Client: What is the target, and how does the starting design sit on it?

Consultant: The target is a ketosteroid isomerase-related protein from Haladaptatus. All structures and binding effects here are computed, with no experimental confirmation.

Target sequence: MNSEVVVRGYYDAIDAHDYETFEGLLTPDVVHERPDRTIEGRETLVTFMRDDRPNKQTTHEISEVAENGAKAVVEGRLLDSDGEQLFAFEDEFSIADGRIAKIRTRTR

Starting binder: NQFVRALVYLARKGLPRFRRFLKEKLREFYREEYGEDLTDEELDEVVEELKNPKVVARLYENPKWREFFINVLIQQH

Computed backbone of the complex, before any changes:
Amino acid sequence: MNSEVVVRGYYDAIDAHDYETFEGLLTPDVVHERPDRTIEGRETLVTFMRDDRPNKQTTHEISEVAENGAKAVVEGRLLDSDGEQLFAFEDEFSIADGRIAKIRTRTR
Amino acid sequence: NQFVRALVYLARKGLPRFRRFLKEKLREFYREEYGEDLTDEELDEVVEELKNPKVVARLYENPKWREFFINVLIQQH
Repeated sequence: MNSEVVVRGYYDAIDAHDYETFEGLLTPDVVHERPDRTIEGRETLVTFMRDDRPNKQTTHEISEVAENGAKAVVEGRLLDSDGEQLFAFEDEFSIADGRIAKIRTRTR
Repeated sequence: NQFVRALVYLARKGLPRFRRFLKEKLREFYREEYGEDLTDEELDEVVEELKNPKVVARLYENPKWREFFINVLIQQH
């Protein structure tokens, strides 16, 4: 399946709180590089999304997916439950065997 | 500034889980940057100040506060 389908599935699973589907989209050694921290490992990233986020009533609104081979760059914004934009982001995904192996997040 | 606006919005909204998270991060920040152990009531007072956009915008000019605000917000992503 192409990289765009995988990365859109990533955001859909987070927003739906479907952490079983979310887990299945990740390689075991996935790395998520974020401002001021790096999350290493599928179990850790799933735990962060499921348990650690201080506000899980959010929606990822995607404005663009630019894919090239095993890479995809996503531009979007994170929305609160009332539709208020929290911030704009850019996520760069690296895909291996149909699963996400690396994510690099920047605020846009 | 998007981060100032978002921080004020979330502080005013007062979602209990976010408010608890924000207060704990403020406790850590004051200990690390100022050597102060704020009480729960003092943390409540700081959160009230963060509901004022002029206050947050002024704090955002300080690199340490700017880093703090961005890091608090990105944890929702």

The binder's first helix lies along target Leu86 and Phe87, near the acidic Asp80, Asp82 and Glu84. Its second helix meets the target's Pro54 loop, while its fifth helix and C-terminus reach target Asp36 and the strands bearing His60 and Asp91.

Client: What does the binder mutation p.Gln76Val do? This fifth-helix glutamine touches target Pro54 and hydrogen-bonds to Asn55.

Consultant: It is predicted to be neutral and is not kept. Valine trades the hydrogen bond for contact with target Leu78 and Phe87, perhaps an even exchange.

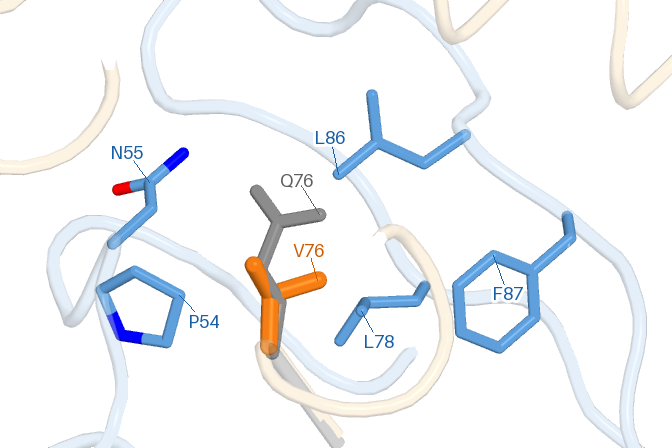
p.Gln76Val near target Pro54, Asn55, Leu78 and Phe87, with the old side chain gray, the new one orange and target residues blue. Dashes in these pictures mark polar contacts in a single prediction; the text counts only contacts that most of the models share.

Client: And p.Gln75Asn next door, where glutamine rests against target Pro54?

Consultant: Predicted affinity holds steady, although the shorter amide adds a hydrogen bond to target Asp36. The starting design stays.

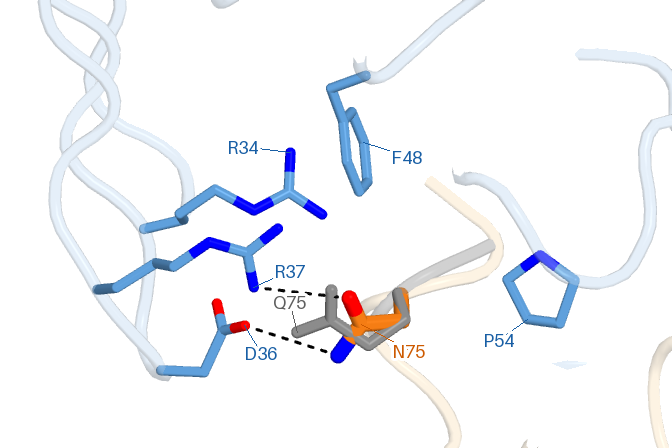
p.Gln75Asn with target Asp36, Arg37 and Pro54.

Client: The terminal histidine hydrogen-bonds to target His60 and Asp91 and touches Phe87, Phe89 and Thr105. What about p.His77Lys?

Consultant: It is predicted to strengthen binding and becomes the current lead. Lysine lies against the same residues and forms a salt bridge with target Asp91. Its long hydrocarbon stem and charged tip probably suit this aromatic site with its acidic partner.

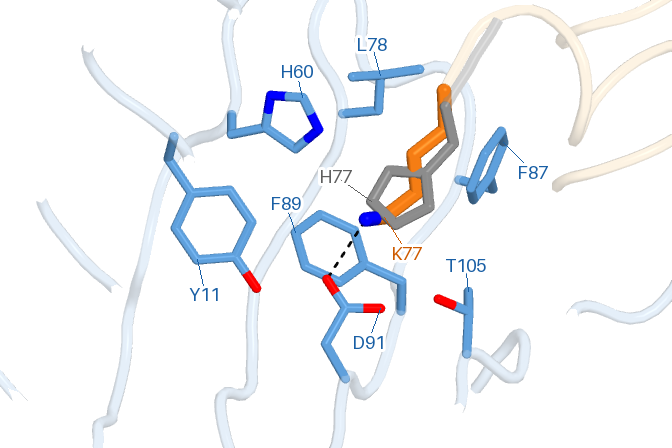
p.His77Lys with target His60, Phe87, Phe89 and Asp91.

Client: How about p.Lys13Glu with p.Gln76Ile? Binder Lys13, in the first helix, pairs with target Asp80 and Asp82, while binder Gln76 now touches target Leu86.

Consultant: The pair is predicted to be neutral and is dropped. Glutamate loses the salt bridges, and isoleucine meets target Pro54, Asn55 and Leu78. A loss and a gain may cancel.

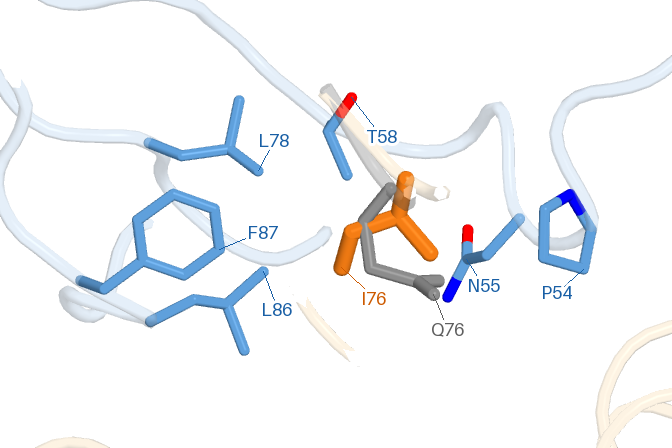
p.Gln76Ile with target Pro54, Asn55 and Leu78.

Client: What if p.Gln76Val replaces that Leu86-contacting glutamine in the current lead?

Consultant: Predicted affinity rises, and valine is carried forward. It sits against target Pro54 and Asn55, while binder Gln75 gains a hydrogen bond to target Asp36. Unlike before, glutamine has no hydrogen bond to give up, which may explain the difference.

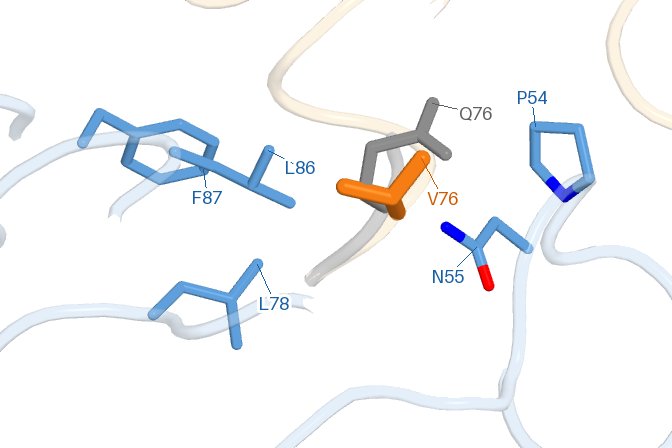
p.Gln76Val with target Pro54, Asn55 and Leu86.

Client: What about p.Tyr9Arg with p.Gln75Asn? The first-helix tyrosine hydrogen-bonds to target Asp80 and Asp82, and the glutamine to target Asp36.

Consultant: This variant is predicted to be beneficial, and both mutations join the current lead. Arginine forms salt bridges with target Asp80 and Asp82, while asparagine hydrogen-bonds to target Asp36 and Arg37. Asparagine's earlier neutral result came in another background, so neither mutation can take sole credit.

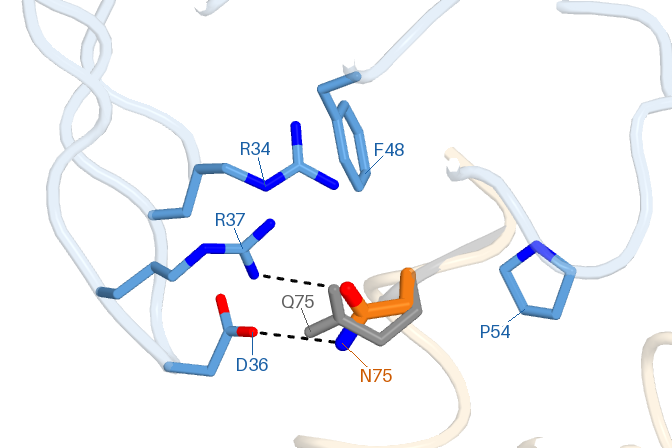
p.Gln75Asn with target Asp36, Arg37 and Pro54.

Client: Binder Arg17, in the second helix, hydrogen-bonds to the backbone of target Asp51 and Arg53, near Lys56. What does p.Arg17Ala do?

Consultant: Predicted binding is about the same, so arginine stays. Alanine just touches target Pro54. Relief of charge repulsion may offset the lost hydrogen bonds.

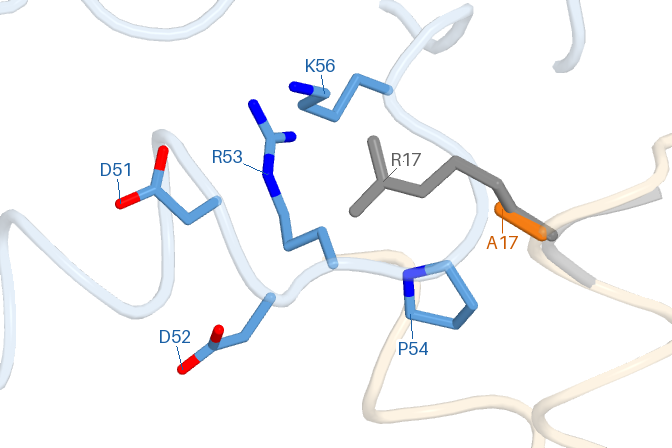
p.Arg17Ala with target Asp51, Arg53, Pro54 and Lys56.

Client: And p.Leu15Ile, at a loop residue touching target Asn55?

Consultant: It is predicted to be neutral and is set aside. Isoleucine keeps that contact, so the different branching seems to matter little.

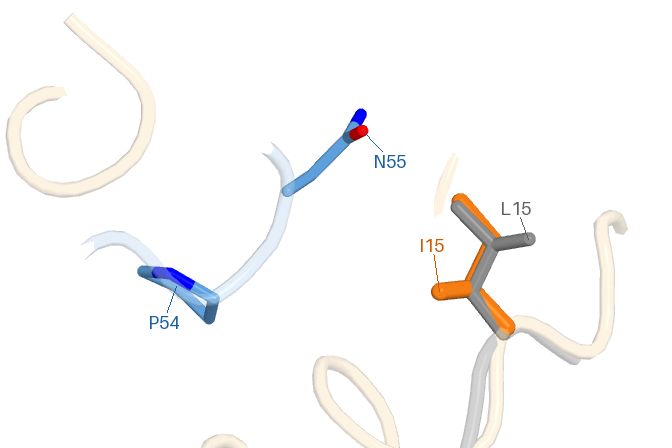
p.Leu15Ile with target Pro54 and Asn55.

Client: What about p.Phe3Leu with p.Arg17Phe? The first-helix phenylalanine contacts target Phe87 and Thr107, and the arginine has those backbone hydrogen bonds.

Consultant: Predicted affinity falls, and the pair is rejected. Leucine only grazes target Leu86 and Phe87, and the new phenylalanine scarcely reaches target Pro54. Since alanine is tolerated at 17, the loss of binder Phe3 is suspect, but a bulky ring at 17 could also contribute.

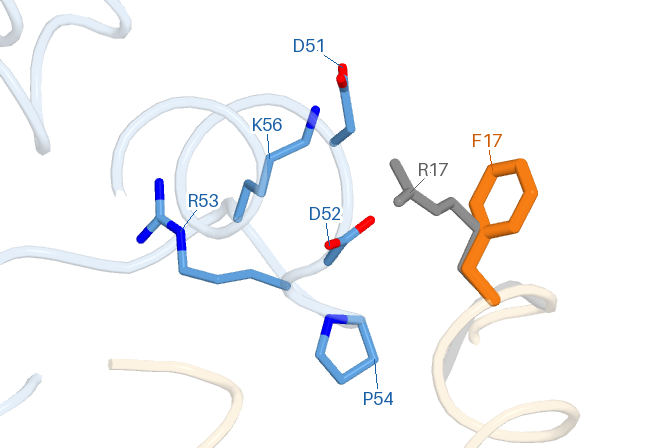
p.Arg17Phe with target Asp51, Arg53 and Pro54.

Client: Binder Phe21, in the second helix, leans on target Pro54. How does p.Phe21Gln fare?

Consultant: It is predicted to weaken binding, so phenylalanine stays. Glutamine still reaches the proline, but a polar amide probably covers it less well. Binder Arg17 also loses its hydrogen bond to target Arg53.

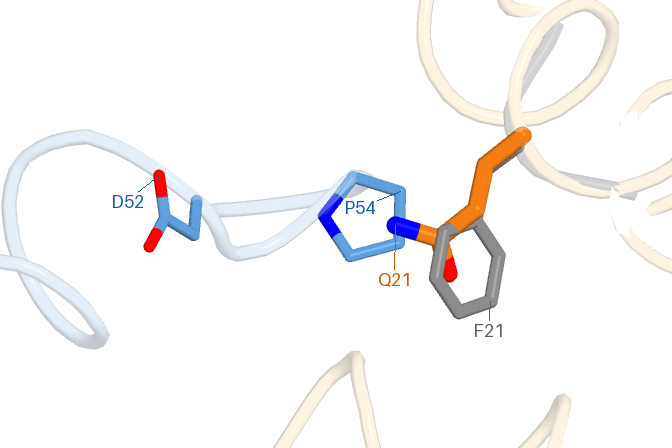
p.Phe21Gln with target Asp52 and Pro54.

Client: And p.Asn71Met, where the fifth helix touches target Asp36?

Consultant: Predicted affinity is essentially unchanged, and asparagine stays. Methionine makes the same contact, suggesting that polarity matters little here.

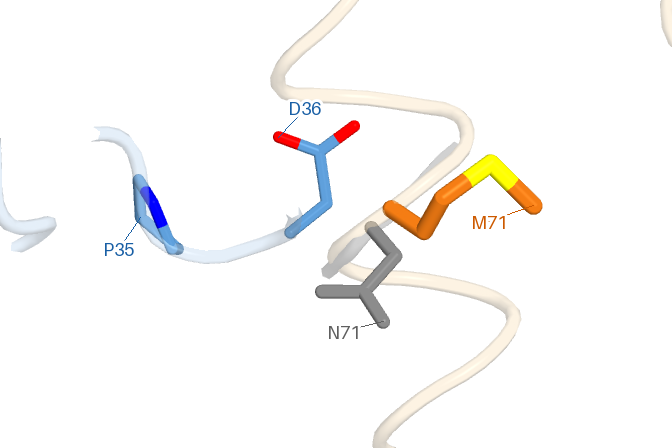
p.Asn71Met with target Pro35 and Asp36.

Client: What about p.Lys77Gln, at the lysine paired with target Asp91?

Consultant: It is predicted to be deleterious and is discarded. Glutamine keeps the aromatic contacts but loses target Thr105, and its hydrogen bond to Asp91 is probably a poor substitute for the salt bridge.

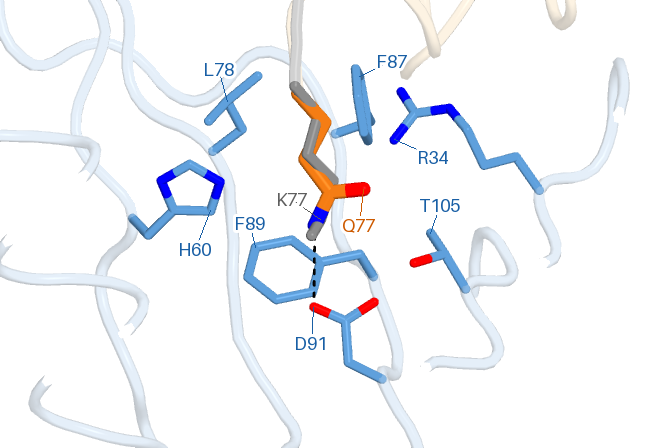
p.Lys77Gln with target His60, Phe89, Asp91 and Thr105.

Client: Binder Phe18 touches target Pro54, and their backbones share a hydrogen bond. What does p.Phe18Trp do?

Consultant: The prediction is neutral, so phenylalanine remains. Tryptophan preserves both interactions, and its larger ring finds no new partner.

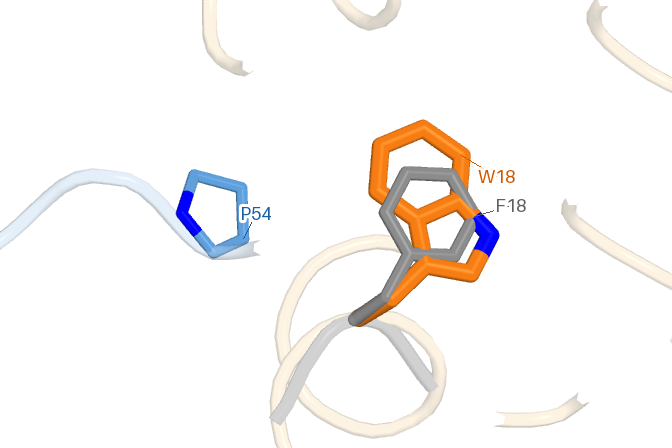
p.Phe18Trp with target Pro54.

Client: And p.Arg66Gln, at a fifth-helix residue with no consistent target contact?

Consultant: Predicted affinity stays level, plausibly because glutamine does not engage the target either. It is not adopted.

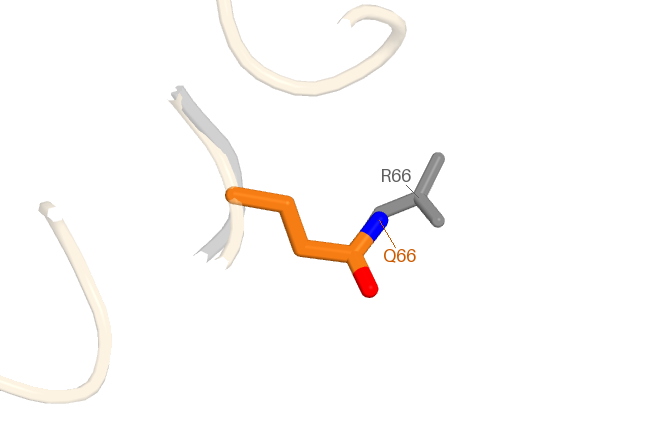
p.Arg66Gln, with no target residue close enough to draw.

Client: Binder Asn75 hydrogen-bonds to target Asp36 and Arg37. What about p.Asn75Lys?

Consultant: Predicted affinity falls, so asparagine stays. Lysine gains a salt bridge with target Asp36 and touches Phe48, but brings positive charge close to Arg37. A neutral amide probably suits these oppositely charged neighbors better.

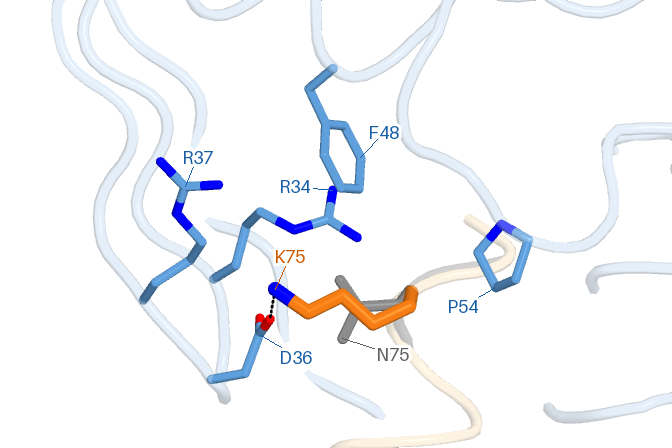
p.Asn75Lys with target Asp36, Arg37 and Phe48.

Client: How about p.Phe3His with p.Phe21Tyr? The first ring contacts target Phe87 and Thr107, the second target Pro54.

Consultant: Together they are predicted to be deleterious, and neither is kept. Histidine hydrogen-bonds to target Thr107 and touches Arg108 but leaves Phe87, while tyrosine stays on Pro54. Lost aromatic packing or the added hydroxyl could be responsible.

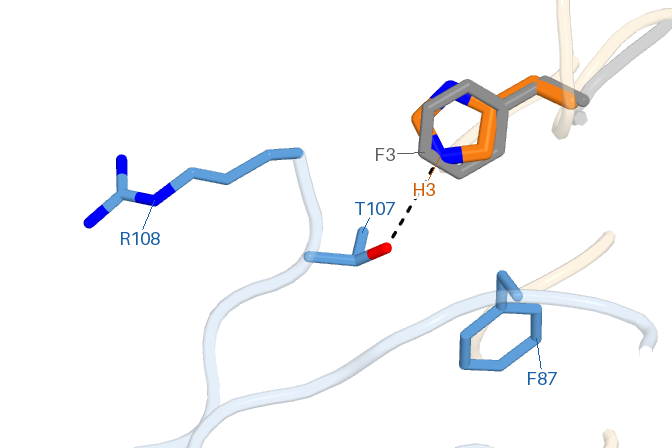
p.Phe3His with target Phe87, Thr107 and Arg108.

Client: What does p.Lys77Val do, where lysine runs past target Phe87 and Phe89 to Asp91?

Consultant: It is predicted to weaken binding greatly and is rejected. Valine touches target Phe87 and makes a backbone hydrogen bond to His60, but loses Phe89, Thr105 and Asp91. It seems to lack both the reach and the charge.

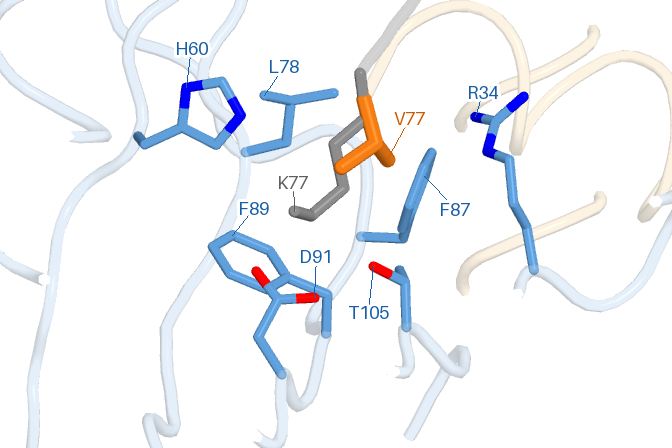
p.Lys77Val with target His60, Phe87, Phe89 and Asp91.

Client: And p.Val76Tyr with p.Lys77Tyr? Valine rests on target Pro54 and Asn55, and lysine holds the Asp91 salt bridge.

Consultant: Predicted affinity falls steeply, so the current lead stands. Binder Tyr76 adds contact with target Leu86, and binder Tyr77 hydrogen-bonds to target Tyr10 and Asp91. However, the salt bridge goes, as does binder Phe18's backbone bond to target Pro54. The bulky rings may shift the binder, though their effects cannot be separated.

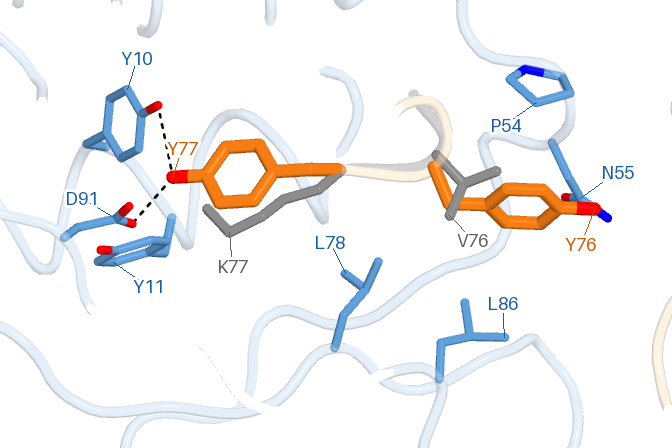
p.Val76Tyr and p.Lys77Tyr with target Tyr10, Pro54, Leu86 and Asp91.

Client: What about p.Leu10Met, where the first helix meets target Leu86?

Consultant: It is predicted to be neutral, and leucine stays. Methionine keeps that hydrophobic contact and also reaches target Asn55, with no evident gain.

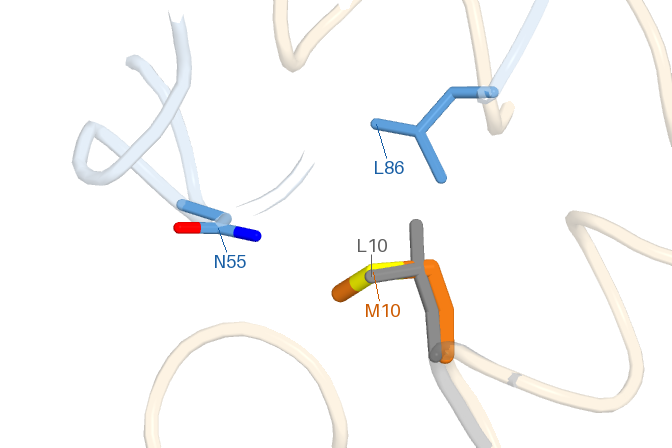
p.Leu10Met with target Asn55 and Leu86.

Client: Which design is best overall?

Consultant: The one carrying p.Tyr9Arg, p.Gln75Asn, p.Gln76Val and p.His77Lys. It is predicted to bind far better than the starting design, with a confidently modeled interface.

Final binder: NQFVRALVRLARKGLPRFRRFLKEKLREFYREEYGEDLTDEELDEVVEELKNPKVVARLYENPKWREFFINVLINVK

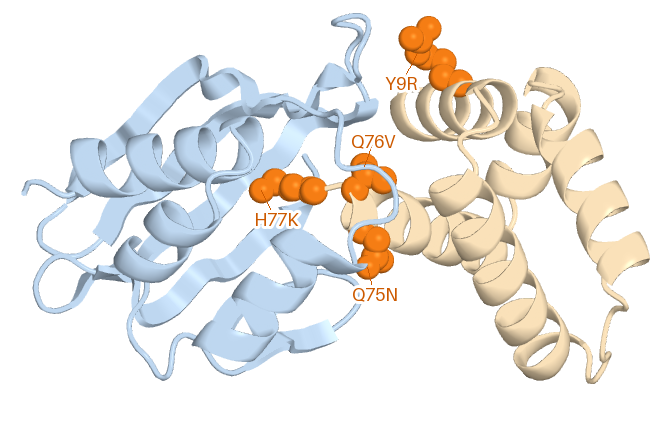
The final complex, with the target pale blue, the binder pale orange and the side chains that differ from the start as orange spheres.

Client: So what does this target want from a binder?

Consultant: Most clearly, the predictions favor a long, positive side chain at binder position 77, lying against target Phe87 and Phe89 and pairing with Asp91. Beside it, they favor a compact hydrophobic residue at 76 and a neutral amide at 75, facing target Asp36 and Arg37.

Target Pro54 appears to want aromatic cover from binder positions 18 and 21, and Leu86 takes leucine or methionine at 10. Phe3 against target Phe87 and positive residues at 9 and 13, facing target Asp80 and Asp82, also belong to the favored design, though those positions change only in paired variants. Binder positions 15, 17, 66 and 71 tolerate the single mutations tried.

The predictions argue against short or uncharged residues at 77, lysine at 75, glutamine at 21 and tyrosines at 76 and 77 together. Extra contacts alone are not enough: the favored side chains match the shape and charge of what they face.